Client: The target is a minor tail protein from unclassified Caudoviricetes: MASNLQRIANHTDINVSVANNLITVPSNKQYLLKSLYLFNSRSDTLSITYSVYLVPPERPFNIAEVGAPAKTSLLWNQIIVPGELHTKEFNLLVMNPGDKLVIYTGSANGVVAHAHGLVIE

The starting nanobody, numbered sequentially along its chain: QVQLQESGGGLEQPGGSLRLSCATSGVTSDIDNIGWYRQAPGKQRELVATFLEDGDIFYADFVEGRFTISRDNAKNTVYLQMNGLRPEDTAVYYCHALEIDRKNPRFLGYWGQGTQVTVSS

Modelled complex:
């Protein structure tokens, strides 16, 4: 099977007030997400809480999922300090048509995200 | 375990004012991200105003300067002063807080039971 390794998303300033859709998979494609990079670009000393969700189209993201223990789309959460780069590499993370990768942050602006993976048509 | 109790809702006329209160208890860590959401019938819960982790305040665009969030740490209480009320402000208003454990880096979200605000025409 032929597929292309691509940068799926980059350089997103994440707005803390709402769920941020970093990736939305088009209806005619499937993604194999390979890597996600998160960087705290703030110049002050503020550490930022964040959480990352894999959200299917049939159950849209609800802000009440933030910090909830069960029945969530949560992949992971963490605290990221200024100048720190968090990297996640996935062996097999399939995103089907309509799936979203959603990021929540606890502070306005300052988290920059990049995502790479295989685009399958 | 963190508990949040809202009060101060009620029936008001357009242009009127209400002050909502959210009493917090059971806190074992600092709560830096705490604020107000609302949910009208048939709609998703939406952010109204919140303190952020850096101490800044975020207001949703629809607030348009009419609401002011404040806190009294001696009383463990967060307030929402609502002025210039409109019929579209009718909703259940919920207090929401994130408790952050920086030693075991995770966070948990807590919701109050809500207080009804009704603005008649």
């Amino acid at each position: 099977m032929a597929s292309n390794l691509q940068r799926i998303a980059n350089h997103t300033d994440i707005n803390v007030s709402v769920a941020n859709n970093l990736i939305t998979v088009p209806s005619n494609k499937q993604y194999l997400l390979k890597s996600l990079y998160l960087f705290n670009s703030r110049s002050d000393t503020l550490s930022i809480t964040y959480s990352v969700y894999l959200v299917p189209p049939e159950r849209p993201f609800n802000i009440a999922e933030v910090g909830a223990p069960a029945k969530t789309s949560l992949l992971w959460n963490q605290i990221i300090v200024p100048g720190e780069l968090h990297t996640k590499e996935f062996n097999l993370l399939v995103m089907n048509p309509g799936d979203k990768l959603v990021i929540y942050t606890g502070s306005a602006n300052g988290v920059v995200a990049h995502a790479h993976g295989l685009v399958i048509e | 375990q963190v508990q949040l109790q809202e009060s101060g809702g009620g029936l008001e006329q357009p242009g009127g004012s209400l002050r909502l209160s959210c009493a917090t208890s059971g806190v074992t860590s600092d709560i830096d991200n705490i604020g107000w959401y609302r949910q009208a019938p048939g709609k998703q819960r939406e952010l109204v105003a919140t303190f952020l982790e850096d101490g800044d305040i975020f207001y949703a665009d629809f607030v348009e300067g009419r609401f002011t969030i404040s806190r009294d740490n001696a009383k463990n209480t967060v307030y929402l002063q609502m002025n210039g009320l409109r019929p579209e402000d009718t909703a259940v208003y919920y207090c929401h807080a994130l408790e952050i454990d920086r030693k075991n880096p995770r966070f948990l979200g807590y919701w109050g039971q809500g207080t009804q605000v009704t603005v008649s025409s």

Consultant: All structures and binding effects here come from computed models of the complex, not from measurements.

Client: What does the first trial, p.Ile100Tyr/p.Phe107Asp, do?

Consultant: It scores far below the starting design, which remains the incumbent. In CDR3, Ile100 rests on target Thr49, and Phe107 on target Thr49, Gly67 and Asn77. The variant has no reliable pose. Added bulk at 100 or a charge replacing the ring at 107 could be responsible.

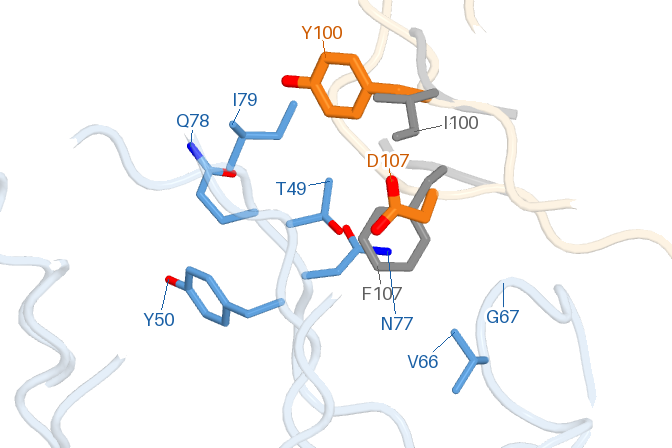
Close-up of p.Ile100Tyr/p.Phe107Asp laid onto the earlier pose near target Thr49, Gly67 and Asn77, with old side chains gray, new ones orange and target residues blue. Here and below, any dashes link polar atoms that lie close in one sampled model; the discussion ignores those that don't recur across predictions.

Client: And p.Leu108Asn?

Consultant: The predicted effect is negative. Leu108 in CDR3 only grazes target Gly67, yet the asparagine variant cannot be placed confidently. So faint a contact does not explain the loss.

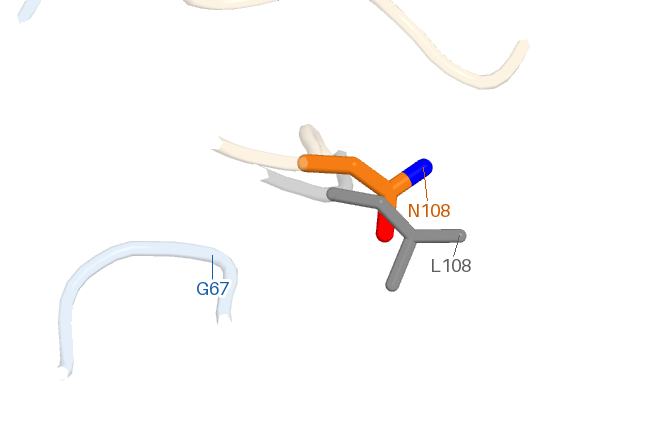
Close-up of p.Leu108Asn with target Gly67.

Client: What about p.Leu52Ile/p.Ile100Asn/p.Arg106Glu?

Consultant: This is expected to be a much weaker binder. Leu52 in CDR2 lies against target Ala108, Ile100 meets target Thr49, and Arg106 in CDR3 has no stable partner. Branching, polarity and charge change together and the pose becomes uncertain, so no single substitution can be blamed.

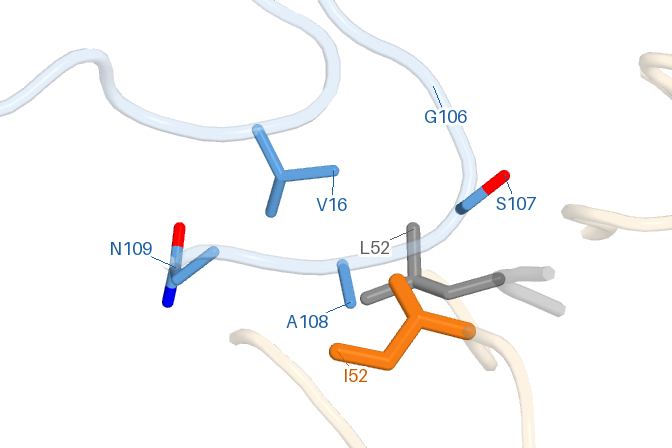
Close-up of p.Leu52Ile with target Val16, Ser107 and Ala108.

Client: How does p.His96Val/p.Arg102Phe fare?

Consultant: It scores far below the incumbent. Both positions are in CDR3, where His96 brushes target Val66 and Arg102 brushes target Ser47 and Ile79. The more hydrophobic pair yields no dependable pose, for reasons these marginal contacts leave unclear.

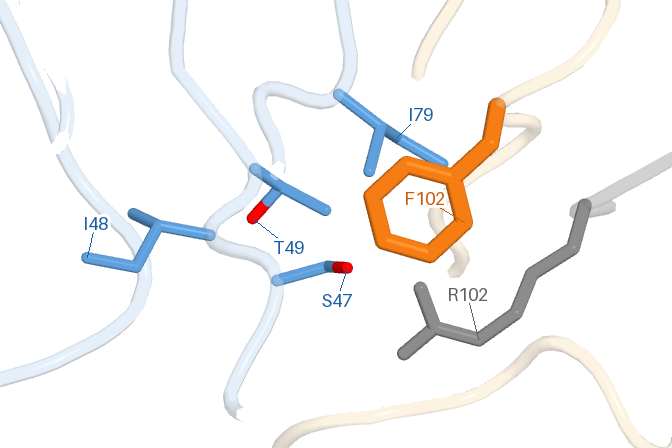
Close-up of p.Arg102Phe laid onto the earlier pose near target Ser47 and Ile79.

Client: And p.Ile100His alone?

Consultant: The predicted effect is strongly negative. Isoleucine's contact with target Thr49 gives way to an unsettled pose. With the position isolated, I infer that this spot suits a compact aliphatic side chain better than a polar ring.

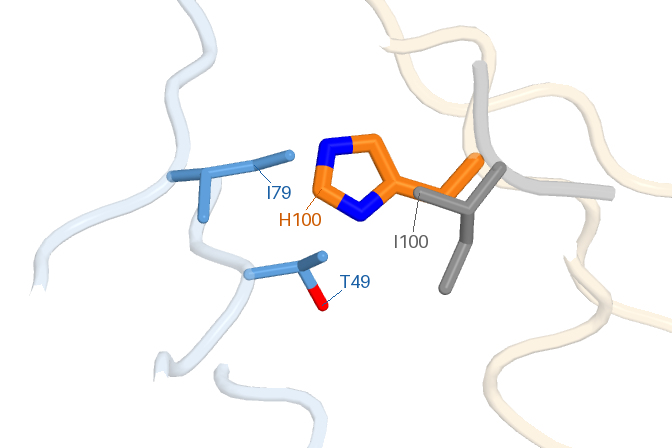
Close-up of p.Ile100His laid onto the earlier pose near target Thr49 and Ile79.

Client: What happens with p.Phe107Thr?

Consultant: It is expected to be a weaker binder. Phenylalanine spans target Thr49, Gly67 and Asn77, whereas the threonine variant has no convincing placement. A short, polar side chain probably cannot cover that surface.

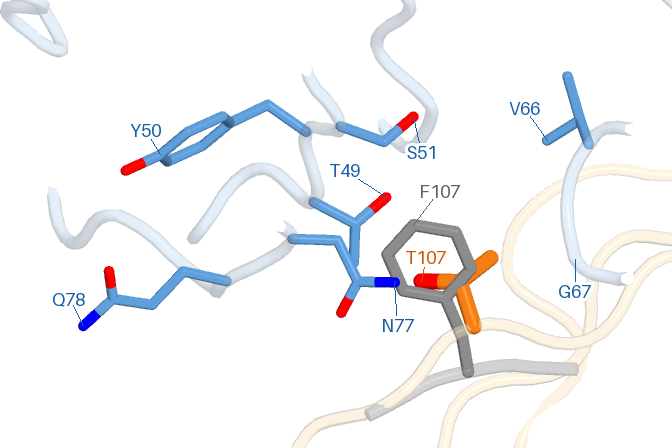
Close-up of p.Phe107Thr with target Thr49, Gly67 and Asn77.

Client: And p.Phe107Ile?

Consultant: That scores far below the incumbent. Isoleucine keeps the position hydrophobic, but no reliable pose replaces the ring's contacts. This suggests that phenylalanine's reach and flat face matter beyond its hydrophobicity.

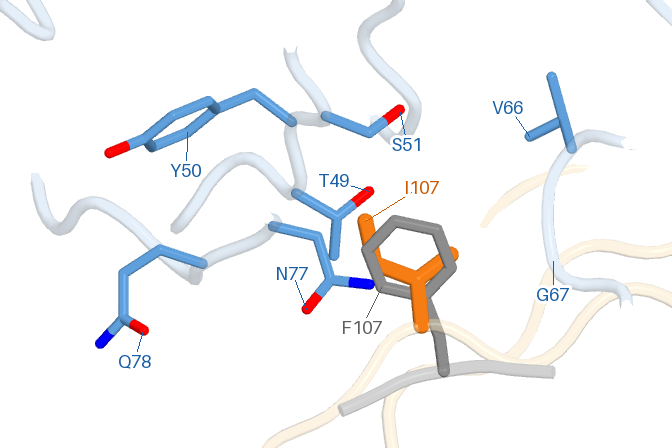
Close-up of p.Phe107Ile with target Thr49, Gly67 and Asn77.

Client: What comes of p.Leu98Ile/p.Leu108Trp/p.Gly109Leu?

Consultant: A large negative effect is predicted. In the incumbent's CDR3, Leu98 sits against target Val66 and Tyr104, Leu108 skims target Gly67, and Gly109 forms a backbone hydrogen bond with that same glycine. The reshaped loop gives no trustworthy pose, and the substitutions' individual effects cannot be separated.

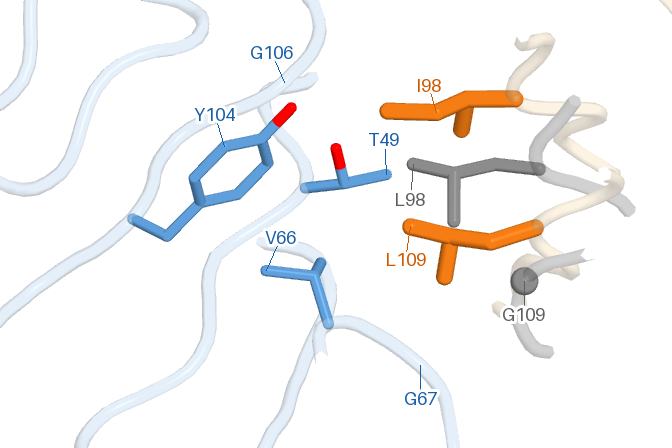
Close-up of p.Leu98Ile/p.Gly109Leu with target Val66, Gly67 and Tyr104.

Client: How about p.Glu53Gln?

Consultant: It scores level with the incumbent and is not kept. Glu53 in CDR2 hydrogen-bonds to target Thr49 and the backbone of target Gly106. Glutamine bonds instead to target Ser107 and the backbones of Ser47 and Thr49. The binder's Phe107 also trades target Asn77 for Ser51, Val66 and Tyr104. The negative charge at 53 appears dispensable.

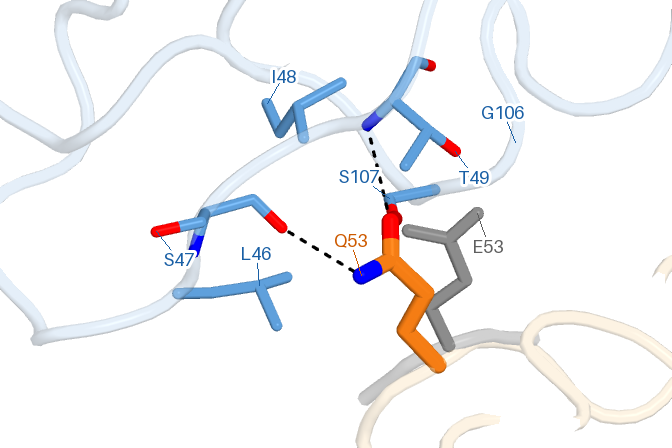
Close-up of p.Glu53Gln with target Ser47, Thr49, Gly106 and Ser107.

Client: And p.Ile100His/p.Phe107Asn?

Consultant: The pair is expected to be a far weaker binder. Both hydrophobic side chains on target Thr49 become polar, and the pose is uncertain. His100 alone already brings a large predicted loss, so asparagine's share is unknown.

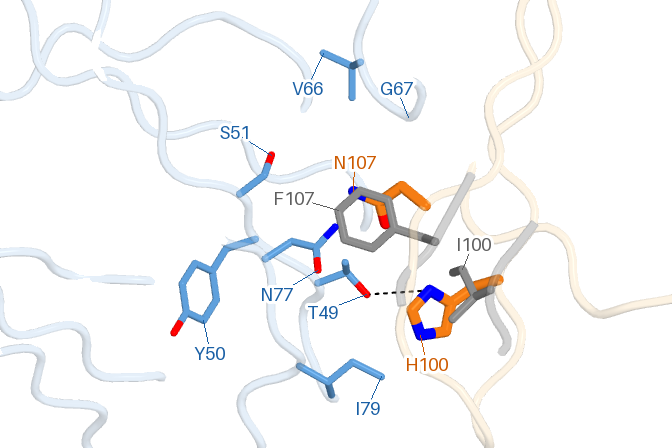
Close-up of p.Ile100His/p.Phe107Asn with target Thr49, Gly67 and Asn77.

Client: What does p.Asp54Glu do?

Consultant: It scores below the incumbent. Asp54 in CDR2 forms a salt bridge with target Arg42 and leans on target Leu46. Glutamate retains the charge but gives no confident placement, perhaps because its extra methylene puts the carboxylate out of position.

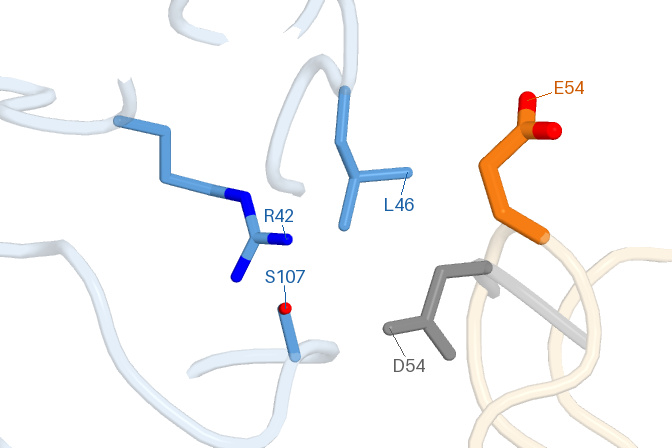
Close-up of p.Asp54Glu with target Arg42 and Leu46.

Client: What about p.Asp30Ser/p.Ile31Leu/p.Phe58Lys?

Consultant: The predicted effect is positive, and this becomes the incumbent. CDR1 positions 30 and 31 have no lasting target contact before or after. In CDR2, Phe58 has none either, while Lys58 just reaches target Asn15 and Val16. The binder's Asn33 gains packing on target Gly106, and its Leu98 loses target Val66. These small shifts do not clearly explain the gain or single out a substitution.

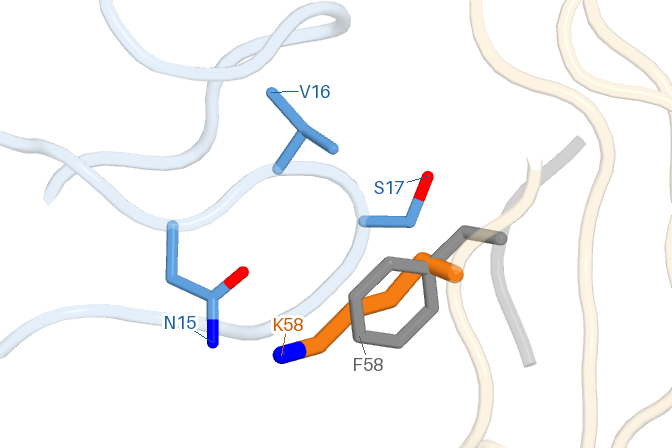
Close-up of p.Phe58Lys with target Asn15, Val16 and Ser17.

Client: And p.Glu53Arg on that background?

Consultant: It is expected to be a stronger binder and is carried forward. Glutamate's bonds to target Thr49 and Gly106 go. Arg53 lies against target Leu46 and Ser107, hydrogen-bonds to the Ser47 backbone, and pairs its own backbone with that of Ser107. The binder's Asp32 gains hydrogen bonds and packing with target Ser107, while its Asp54 loses a bond there. Since glutamine changes little, arginine's length or positive charge probably matters more than removing the acid.

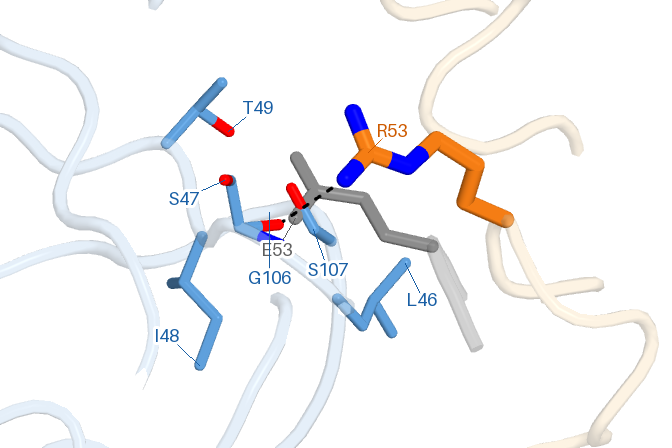
Close-up of p.Glu53Arg with target Leu46, Ser47 and Ser107.

Client: How does p.Leu108Arg fare?

Consultant: The predicted effect is neutral, so leucine stays. Arginine grazes target Gly67 just as leucine does, and the binder's Asp32 picks up target Thr49. Given the loss with asparagine on the earlier background, this position may accept a long side chain more readily than a short polar one.

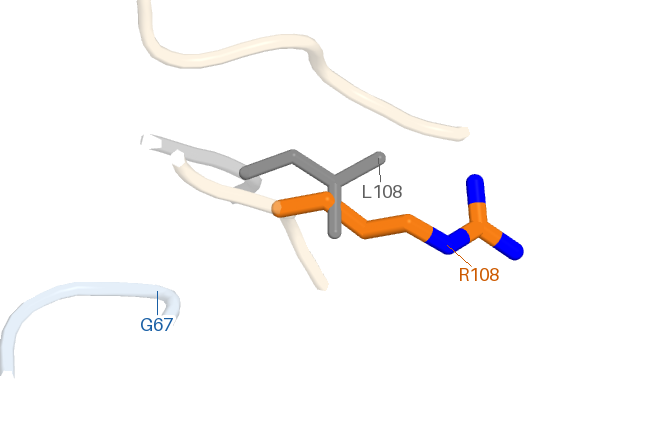
Close-up of p.Leu108Arg with target Gly67.

Client: And p.Ile100Val/p.Gly109Phe?

Consultant: It scores far above the incumbent and replaces it. Ile100 by now only brushes target Ile79, whereas Val100 settles on target Thr49. Position 109 exchanges glycine's backbone bond to target Gly67 for a ring lying on target Val66, Gly67 and Tyr104. The binder's Leu98 gains target Thr49 and Gly106, and its framework Arg45 gains target Ala64. Lost are the bonds from binder Asp32 to the target Ser107 backbone and from binder Asn33 to target Ser17, along with Phe107's contact with target Tyr50.

Broader hydrophobic packing plausibly outweighs those losses, though neither substitution is isolated. Leu109 belongs to a variant that scores far lower, so bulk at 109 is no guarantee.

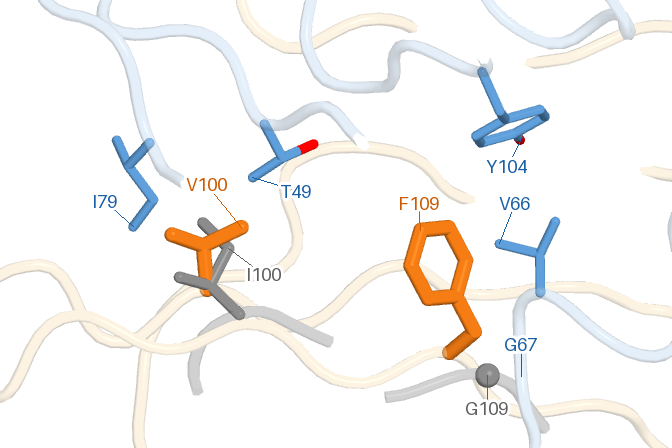
Close-up of p.Ile100Val/p.Gly109Phe with target Thr49, Val66, Gly67 and Tyr104.

Client: Which design is best overall?

Consultant: The one carrying p.Asp30Ser/p.Ile31Leu/p.Glu53Arg/p.Phe58Lys/p.Ile100Val/p.Gly109Phe, which scores far above the start and has a confidently predicted interface: QVQLQESGGGLEQPGGSLRLSCATSGVTSSLDNIGWYRQAPGKQRELVATFLRDGDIKYADFVEGRFTISRDNAKNTVYLQMNGLRPEDTAVYYCHALEVDRKNPRFLFYWGQGTQVTVSS

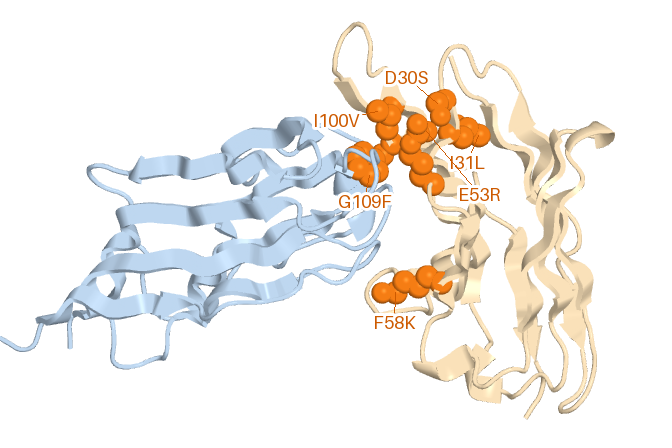
The whole final complex, with the target pale blue, the binder pale orange and side chains that differ from the start as orange spheres.

Client: What does this target want from a binder?

Consultant: The predictions favor a hydrophobic CDR3 over target Thr49 and its surroundings: leucine at 98, a compact aliphatic residue at 100, and phenylalanine at 107. Phenylalanine at 109, introduced with Val100, extends that cover to target Val66, Gly67 and Tyr104.

In CDR2 they favor arginine at 53, along target Leu46 and Ser107, and a short acid at 54, facing target Arg42. The final model adds hydrogen bonds from binder Asp32 and Asn33 to target Ser107, Lys58 to target Asn15, and Arg102 to target Ser47. Framework Tyr37, Arg45 and Trp111 pack on the target helix at Ile63 and Ala64, though no trial varies them.

The predictions argue against bulky rings or polar side chains at 100, giving up the ring at 107, lengthening Asp54, and asparagine at 108.